# Supplementary Note: A nanobody interface on a bacterial plasmid stabilization protein

The target is a plasmid stabilization protein from Bacteria, a class of protein that helps plasmids persist as cells divide. The binder is a nanobody. Its complexes were modelled by computer and the effects on binding predicted from those models; nothing here was measured.

Target: MNIVLHKDFIKAYKKLRSAQREKFKERRNLFLENPFHPILHNHSLQGRFYGYRSINVAGDLRVIYKMISEDTCLFVTIDTHSNLYQ

Starting binder: QVQLQESGGGLVAAGGSLRLSCAASGNIDDFATMGWYRQAPGKERELVASILFDGSPNYADSVKGRFTISRDNAKNTVYLAMASLKPEDTAVYYCAASDFAIITPRGHIYIRADYWGQGTQVTVSS

Modelled complex:
Amino acid sequence: MNIVLHKDFIKAYKKLRSAQREKFKERRNLFLENPFHPILHNHSLQGRFYGYRSINVAGDLRVIYKMISEDTCLFVTIDTHSNLYQ
Amino acid sequence: QVQLQESGGGLVAAGGSLRLSCAASGNIDDFATMGWYRQAPGKERELVASILFDGSPNYADSVKGRFTISRDNAKNTVYLAMASLKPEDTAVYYCAASDFAIITPRGHIYIRADYWGQGTQVTVSS
């Protein structure tokens, strides 16, 4: 599975603390290896994020993503659960 | 709207050094990747070096250990420091940027340039 990172995701990534960025790299690598590894808590979303999925990075920090083809996903944003559901 | 302007090219003797600069009209923090390509006469344009949004560099084998890519967000500029220059390095050097970074299953970063500068000539005399 290929991961596409758009500049909008990158803007969100750059607001993170250094430790959160390092944890994202770790979980991204785990996602590449096994997208459904239990620690990622990969699940479909409902409501305003219908059609997207979530993976856990650290604490309440989430990546929101969607599949854009059979072998490629788009990382849409990264933020805390509380900020995502404001 | 994105404009990239290279500078720092010129004529230099073999073994010499140059530093290329690429000034962007937009904020370079907004790009997923930036990089340098070169095109020698009669050859295809080739990737020389790239720098990901997190500062991670990547180099073509032919320049590894001799060239260094860096960026300065305060000056909104990407640099290519070229050392130990060889006649084979003679080419037009192009700055490039992309709104996307693609990470393959092996974790390698694939770059597709979306924006190009006009190019700057580097000529290395023997």
């Amino acid at each position: 599975m290929n991961i596409v990172l758009h500049k909008d995701f990158i803007k969100a990534y750059k607001k993170l603390r250094s430790a959160q960025r390092e944890k994202f790299k770790e979980r991204r690598n785990l996602f590449l290896e096994n997208p459904f590894h239990p620690i990622l808590h990969n699940h479909s979303l409902q409501g305003r994020f219908y059609g997207y999925r979530s993976i856990n990075v650290a604490g309440d920090l989430r990546v929101i993503y969607k599949m854009i083809s059979e072998d490629t996903c788009l990382f849409v944003t990264i933020d805390t659960h509380s900020n995502l559901y404001q | 709207q994105v404009q990239l302007q290279e500078s720092g090219g010129g004529l230099v003797a073999a073994g010499g050094s140059l530093r290329l600069s690429c000034a962007a009209s937009g904020n370079i923090d907004d790009f997923a990747t930036m990089g340098w390509y070169r095109q020698a006469p009669g050859k295809e344009r080739e990737l020389v070096a790239s720098i990901l949004f997190d500062g991670s560099p990547n180099y073509a084998d032919s320049v590894k250990g001799r060239f260094t890519i860096s960026r300065d967000n305060a000056k909104n500029t990407v640099y290519l420091a070229m050392a130990s220059l060889k006649p084979e390095d003679t080419a037009v050097y192009y700055c490039a940027a992309s709104d996307f970074a693609i990470i393959t299953p092996r974790g390698h970063i694939y770059i597709r340039a979306d924006y190009w500068g006009q190019g700057t000539q580097v000529t290395v005399s023997s």

Residues are numbered sequentially along each chain, not by an antibody scheme.

## The chemical problem

The site joins two unlike surfaces. One is a strand, target residues N2 to H6, which offers backbone hydrogen bonds and the greasy side chains of I3, V4 and L5. The other is helical and strongly basic, with K7, K11, K14, K25 and R28 set around I10, Y13 and L32. A binder has to satisfy the strand, cover the greasy patches and answer the positive charge together.

In the starting model, CDR3 lay along the strand. The binder's A101 and I103 made backbone hydrogen bonds with the target's L5 and I3, while D99 paired with K7 through both backbone and charge. In CDR1, D29 formed a salt bridge with K14.

## CDR2 over the helices and the start of CDR3

The first mutant combined F53S, D54A, S56D and F100Y. F53 had packed on the target's L5, I10 and Y13, and F100 on V4 and H6; D54 sat lightly near Y13 and K25, and S56 had no steady contact. Of the two, the starting design and this mutant, the better predicted binder was the mutant, which became the current lead. D56 now formed a salt bridge with the target's K25, A54 packed on Y13 and K14, and Y100 kept the contacts of F100. S53 touched little. The new acid facing a lysine probably helped, though the four swaps were not separated.

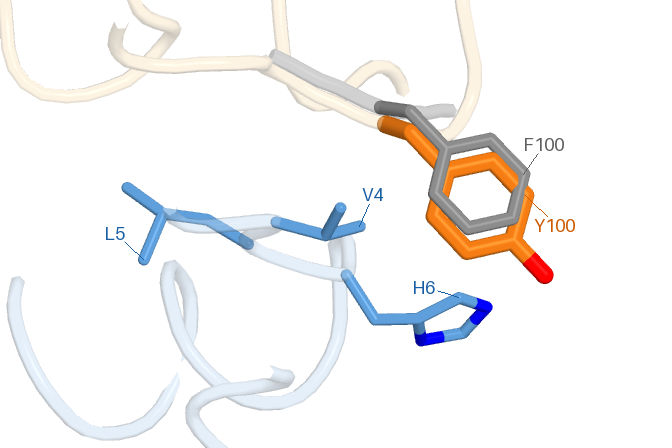
F100Y in CDR3, with the old side chain in gray, the new one in orange and the target's V4, L5 and H6 in blue. These views use one predicted model apiece and draw its polar contacts as dashes; some don't hold up in repeat predictions, and the text doesn't count them.

The next mutant carried D56G, Y100N, I103P and T104V. These replaced the K25 salt bridge, the packing on V4 and H6, the I3 backbone hydrogen bond with its packing on L5 and R28, and a light contact near M1, N2 and L32. Our calculations indicated that this set strongly disfavored complex formation with the target, and the lead stayed. The model gave no dependable placement, so no new contacts can be read. One plausible factor is I103P, since proline lacks the backbone N–H that other residues can offer a strand.

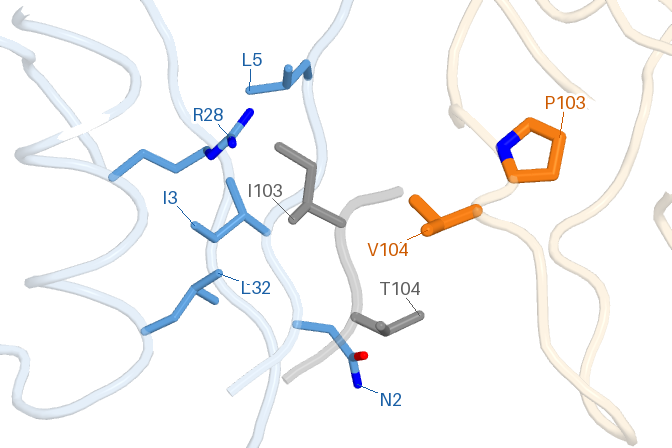
I103P and T104V laid onto the earlier design's pose, near the target's N2, I3, L5, R28 and L32.

A32T, S53G, A54P and Y100P followed. In the lead, A32 packed on the target's K7, A54 on Y13 and K14, and Y100 on V4 and H6, while S53 lay near I10 and K14. It is this quartet whose predicted consequences for binding are reported here: binding worsened greatly, and the lead was kept. Again no reliable interface emerged. Y100P removed an aromatic ring from the strand contact, which may have contributed, but the swaps came together.

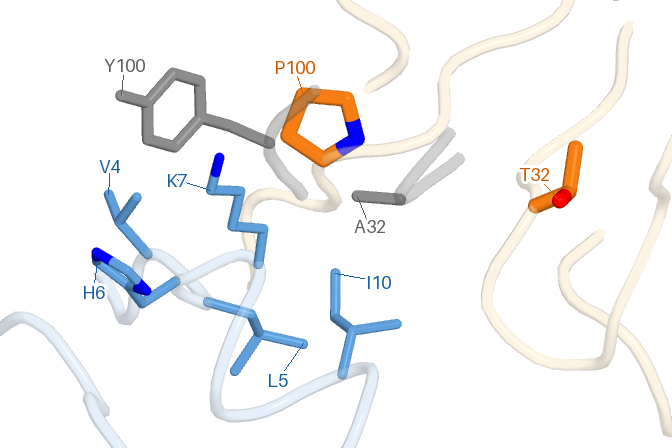
Y100P and A32T, near the target's V4, L5, H6, K7 and I10.

## The edges of CDR2 and CDR3, and CDR1

N58D, T104R and D114N were introduced together. Only T104 had been near the target, lightly, beside M1, N2 and L32. Of the two, the current lead and this mutant, the better binder by prediction was the mutant, and its swaps were carried forward. R104 remained a light contact. D56 gained a hydrogen bond to the target's Y13, while packing by D99 on K7 and by P105 on M1 was lost. The contacts do not clearly explain the gain.

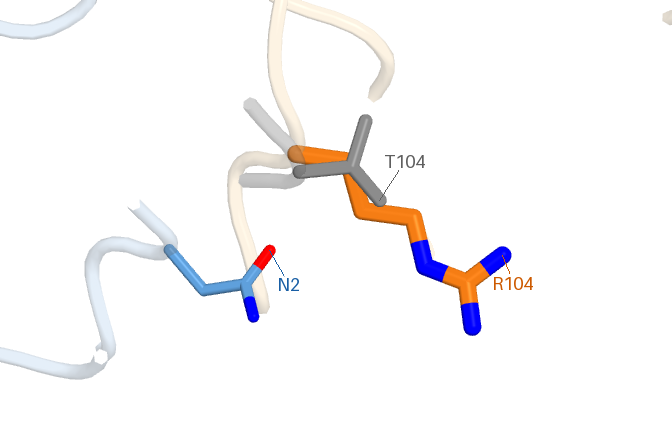
T104R in CDR3, near the target's N2.

The D29W, F31M, A32L and A101M mutant altered the D29 salt bridge with the target's K14, the A32 packing on K7, a light F31 contact with K7, and the residue whose backbone bonds to L5. Our calculations indicated that the set strongly disfavored complex formation with the target, so the lead stood. No trustworthy pose was available. D29W exchanged an acid for a neutral aromatic beside a lysine, a likely though unisolated cost.

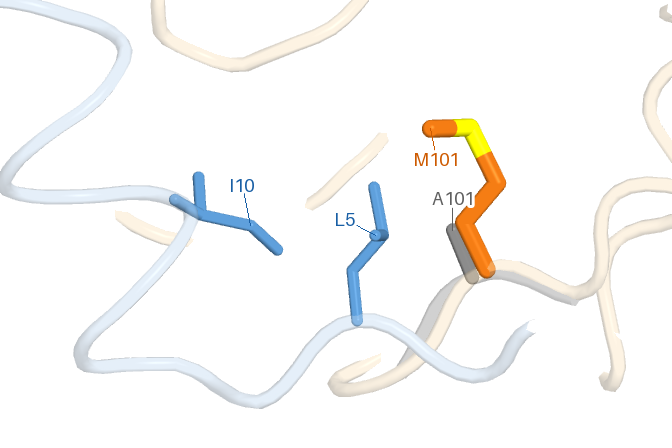
A101M in CDR3, near the target's L5 and I10.

D30R, A54S, R104T and A113P came next. D30 lay near the target's K7 and K11, A54 packed on Y13 and K14, R104 made its light contact, and A113 touched nothing steadily. It is this set whose predicted consequences are reported here: binding held at about the same level, and the lead was not replaced. S54 still packed on Y13, and P105 packed on M1 and N2. Against that, A32 lost its packing on K7, D99 its backbone hydrogen bond with K7, and Y100 its packing on H6. These gains and losses may roughly offset one another.

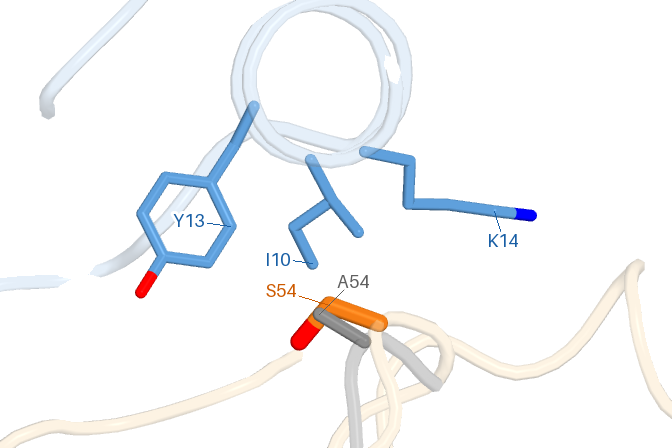
A54S in CDR2, near the target's I10, Y13 and K14.

P57T and R106S changed two peripheral residues: P57 had no steady contact and R106 only brushed the target's L32. Of the two, the current lead and the double mutant, the better predicted binder was the double mutant, which became the lead. Neither new side chain held a steady contact, although P105 again packed on M1. Removing a positive charge near a basic surface may have helped, but P57T was present too.

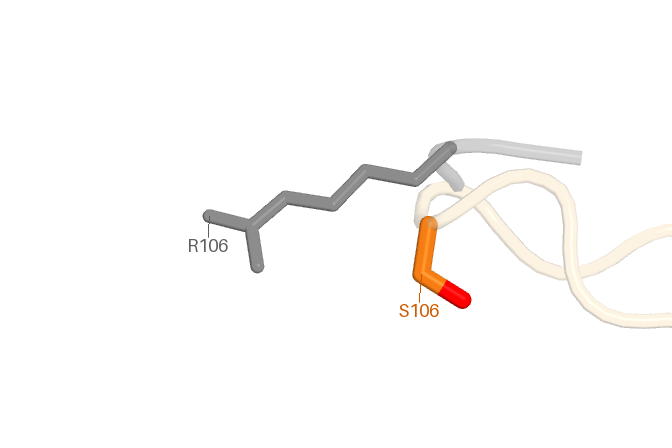
R106S in CDR3, with no target residue close enough to be drawn.

## The CDR3 strand and its CDR2 neighbors

I103W was paired with G107M. I103 held its backbone hydrogen bond with the target's I3 and packed on I3, L5 and R28; G107 lay lightly against L32. Our calculations indicated that the pair strongly disfavored complex formation with the target, and the lead remained. W103 kept all the I103 contacts and added F24, yet the D99 salt bridge with K7 and the P105 packing on M1 disappeared. The larger side chain may have disturbed its neighbors, though G107M cannot be excluded.

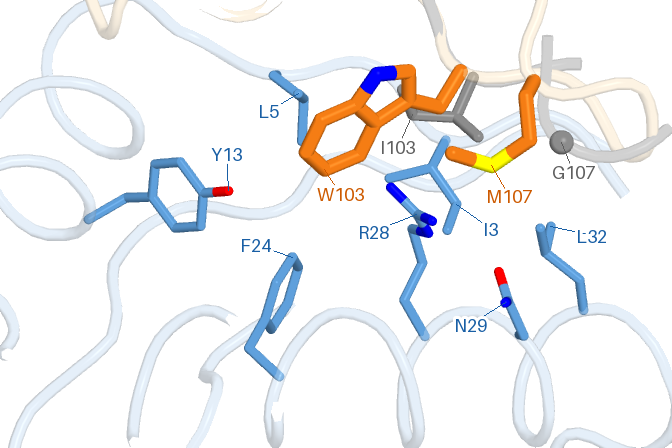
I103W and G107M, near the target's I3, L5, Y13, F24, R28, N29 and L32.

S53R and A54P altered a light contact near the target's I10 and K14 and the A54 packing on Y13 and K14. It is this pair whose predicted consequences for binding are reported here: binding worsened, and the lead was retained. R53 packed on Y13 and R21, but placed like charge close to R21. P54 had no steady contact, and D29 lost its salt bridge with K14. Adding positive charge to a basic surface is a likely part of the penalty.

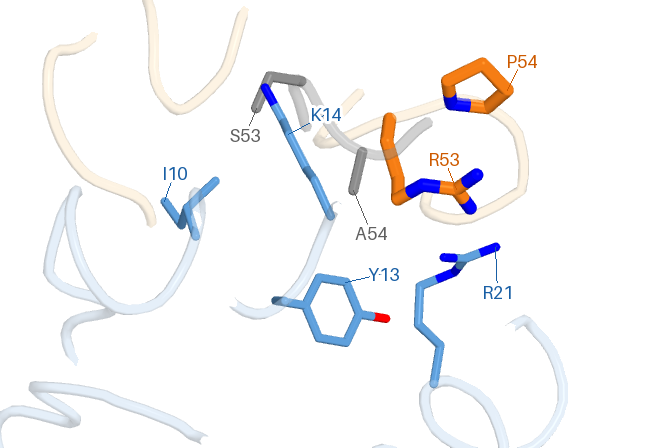
S53R and A54P in CDR2, near the target's I10, Y13, K14 and R21.

D30L, D56Y and I102T then replaced a light contact near the target's K7 and K11, the D56 hydrogen bond and packing on Y13 with its K25 salt bridge, and a light contact near N2, I3 and V4. Of the two, the current lead and this mutant, the better binder by prediction was the lead, by a wide margin. The mutant's model was too uncertain to supply contacts. Loss of the negative charge facing K25 is a reasonable suspect.

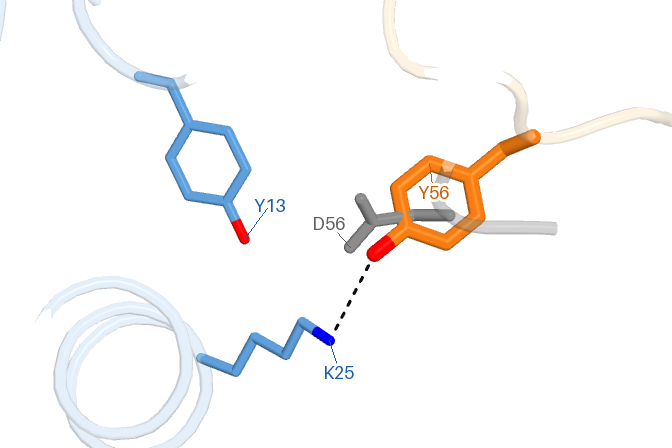
D56Y in CDR2, near the target's Y13 and K25.

L52I and I103S affected a light L52 contact with the target's I10 and the I103 anchor on I3, L5 and R28. Our calculations indicated that the pair strongly disfavored complex formation with the target, leaving the lead in place. No interface could be assigned with confidence. Serine is small and polar, so it probably could not replace the greasy packing of I103.

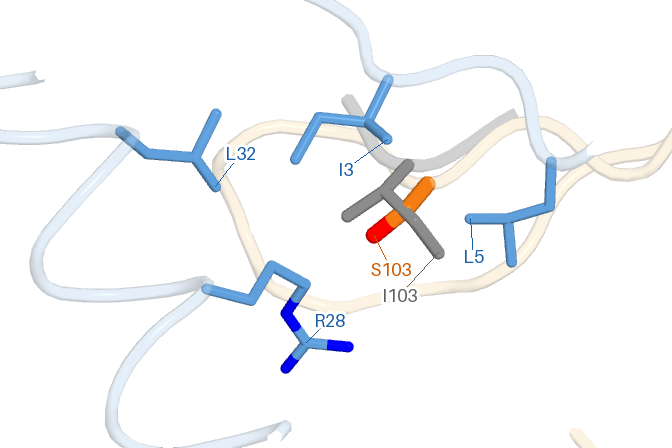
I103S in CDR3, near the target's I3, L5, R28 and L32.

A32Q, Y100Q, A101W and I103F changed the K7 packing, the V4 and H6 packing, and both residues whose backbones bond to the strand. It is this set whose predicted consequences are reported here: binding worsened greatly, and the lead was kept. Both strand hydrogen bonds survived, F103 matched the packing of I103, and W101 added L5, I10 and Y13. However, Q100 made only light contact with V4, and the D29 salt bridge with K14 was lost. The added aromatic surface evidently did not compensate in the prediction.

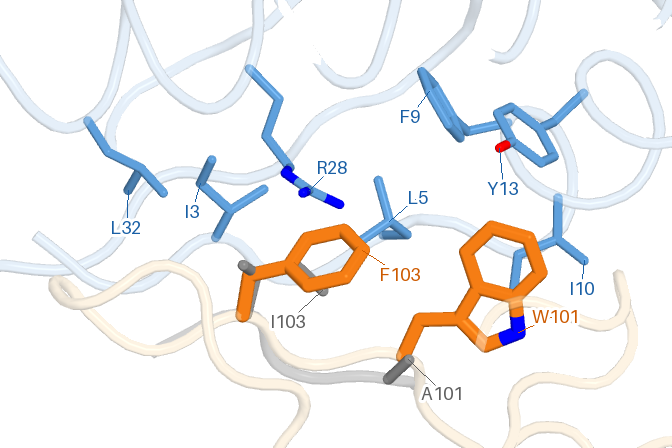
I103F and A101W, near the target's I3, L5, F9, I10, Y13, R28 and L32.

Y100I, A101K and G107P replaced the ring on the target's V4 and H6, the small residue bonded to L5 through its backbone, and a light contact with L32. Of the two, the current lead and this mutant, the better predicted binder was again the lead, and by a large difference. No pose was firm enough to interpret. A101K brought another positive charge to a basic site, which may have counted against it.

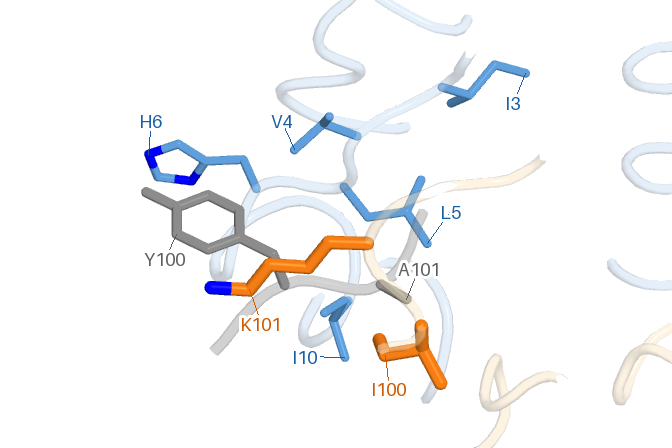
A101K and Y100I, near the target's I3, V4, L5, H6 and I10.

## Residues behind the loops, and the charged contacts

T33I and Y110S both lay away from steady target contact. Our calculations indicated that the pair favored complex formation with the target, and it was carried into the lead. Neither new residue touched the target steadily, and the listed contacts do not explain the improvement. An indirect effect within the nanobody is possible but unproven.

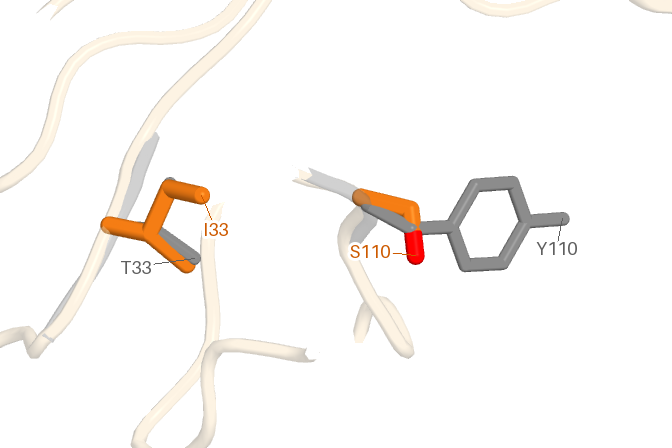
T33I and Y110S, with no target residue close enough to be drawn.

A32W and D56M replaced the packing on the target's K7 and the D56 contacts with Y13 and K25. It is this pair whose predicted consequences for binding are reported here: binding worsened greatly, and the lead stayed. M56 packed on Y13 and F24, while W32 had no steady contact. D30 formed a salt bridge with K14 as D29 lost its own, and F31 packed on K7 and I10. Greasy contact from M56 could not replace the charge pairing with K25, a likely part of the loss.

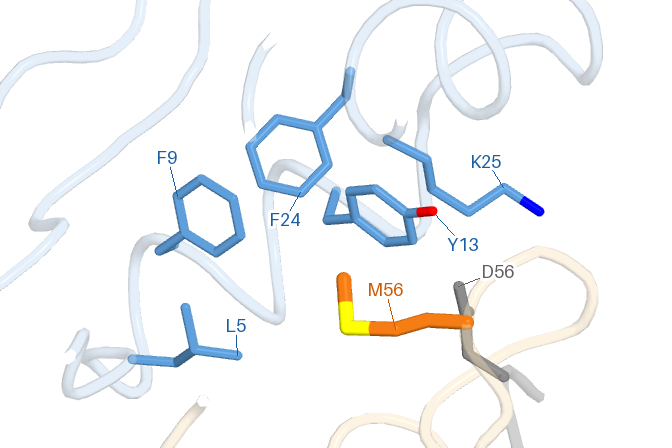
D56M in CDR2, near the target's L5, F9, Y13, F24 and K25.

A32V, D56Q and A101P touched the same K7 and K25 contacts and the backbone partner of the target's L5. Of the two, the current lead and this mutant, the better binder by prediction was the lead, by a wide margin. Q56 kept the hydrogen bond to Y13 but not the salt bridge, V32 packed on I10 instead of K7, and P101 retained the bond with L5. The D29 salt bridge with K14 was also lost. Weaker charge pairing fits the result, though it may not be the whole cause.

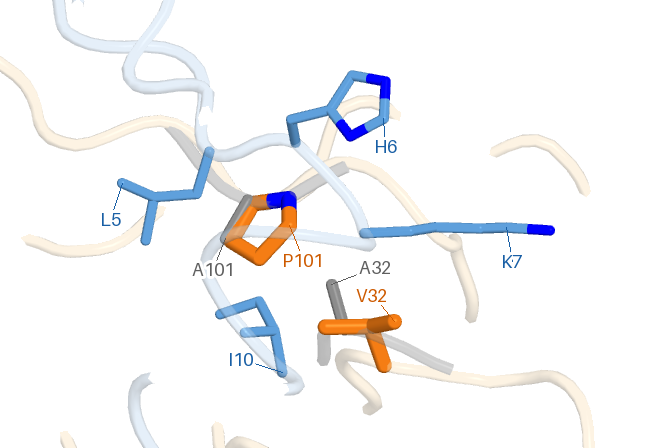
A101P and A32V, near the target's L5, H6, K7 and I10.

I102L and I103L kept both positions greasy. I102 had lain lightly near the target's N2 and I3; I103 was the anchor on I3, L5 and R28. Our calculations indicated that the pair disfavored complex formation with the target, so the lead stood. L103 kept the I3 backbone hydrogen bond but packed on L32 rather than L5, and D56 lost its packing on Y13. The different shape of leucine may explain the altered packing.

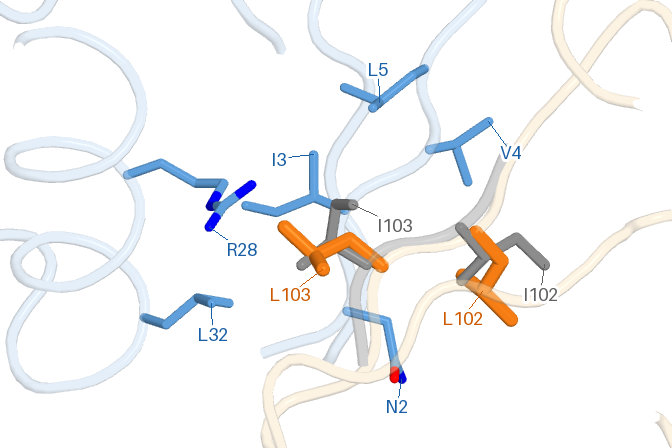
I103L and I102L, near the target's N2, I3, V4, L5, R28 and L32.

D99N and G107S tested the salt bridge, backbone hydrogen bond and packing between D99 and the target's K7, along with a light contact at L32. It is this pair whose predicted consequences are reported here: binding held at about the same level, and the lead was unchanged. N99 kept the backbone hydrogen bond and the packing but lost the salt bridge, while S107 lay near N29 and L32. The retained contacts may have cushioned the loss of charge.

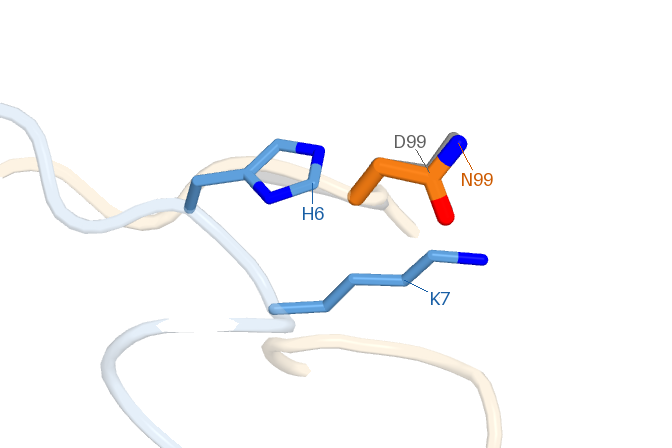
D99N in CDR3, near the target's H6 and K7.

## The final complex

The best design was therefore the lead that included T33I and Y110S. It was predicted to bind far better than the starting design, through a confidently modelled interface.

Final binder: QVQLQESGGGLVAAGGSLRLSCAASGNIDDFAIMGWYRQAPGKERELVASILSAGDTDYADSVKGRFTISRDNAKNTVYLAMASLKPEDTAVYYCAASDYAIIRPSGHISIRANYWGQGTQVTVSS

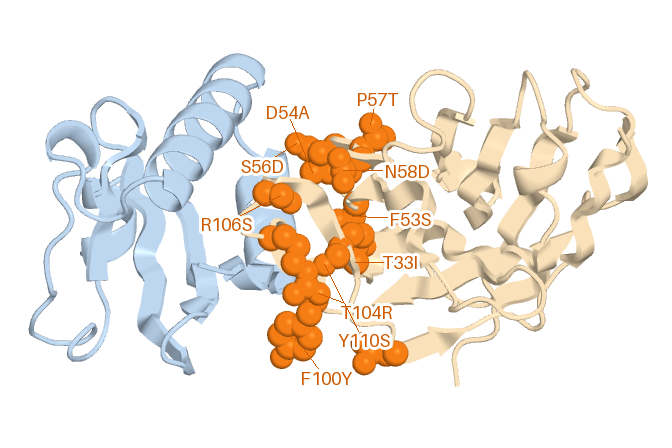
The whole final complex, with the target in pale blue, the binder in pale orange and the side chains that differ from the start as orange spheres.

## What this target wants from a binder

The predictions favor a CDR3 that pairs with the target's strand and keeps compact greasy packing. Position 103 carries much of this: isoleucine was preferred in every comparison, and proline, tryptophan, serine, phenylalanine and leucine all appeared in weaker mutants. Position 101 favored small alanine over methionine, tryptophan, lysine and proline. Position 100 favored an aromatic ring on V4 and H6; tyrosine and phenylalanine both appeared in workable models, while asparagine, proline, glutamine and isoleucine appeared only in much weaker ones.

Against the basic helices, the predictions favor acids. D56, facing K25 and Y13, was never replaced without a large predicted loss, and D29 opposite K14 looks similarly useful, though it was changed only once. At position 99, the side chain's charge seems less critical, since asparagine was tolerated alongside G107S. Alanine at position 32 suits the packing on K7; every replacement came in a much weaker mutant. Position 54 accepted alanine or serine, but proline appeared only in weaker ones.

The patterns to avoid are extra positive charge at positions 53 and 101, proline at the strand-pairing positions, and bulk added merely to gain contacts. Position 104, by contrast, accepted threonine or arginine. Most swaps were tested in groups, so these preferences remain provisional, and gains from residues away from the interface show that contacts alone do not account for every prediction.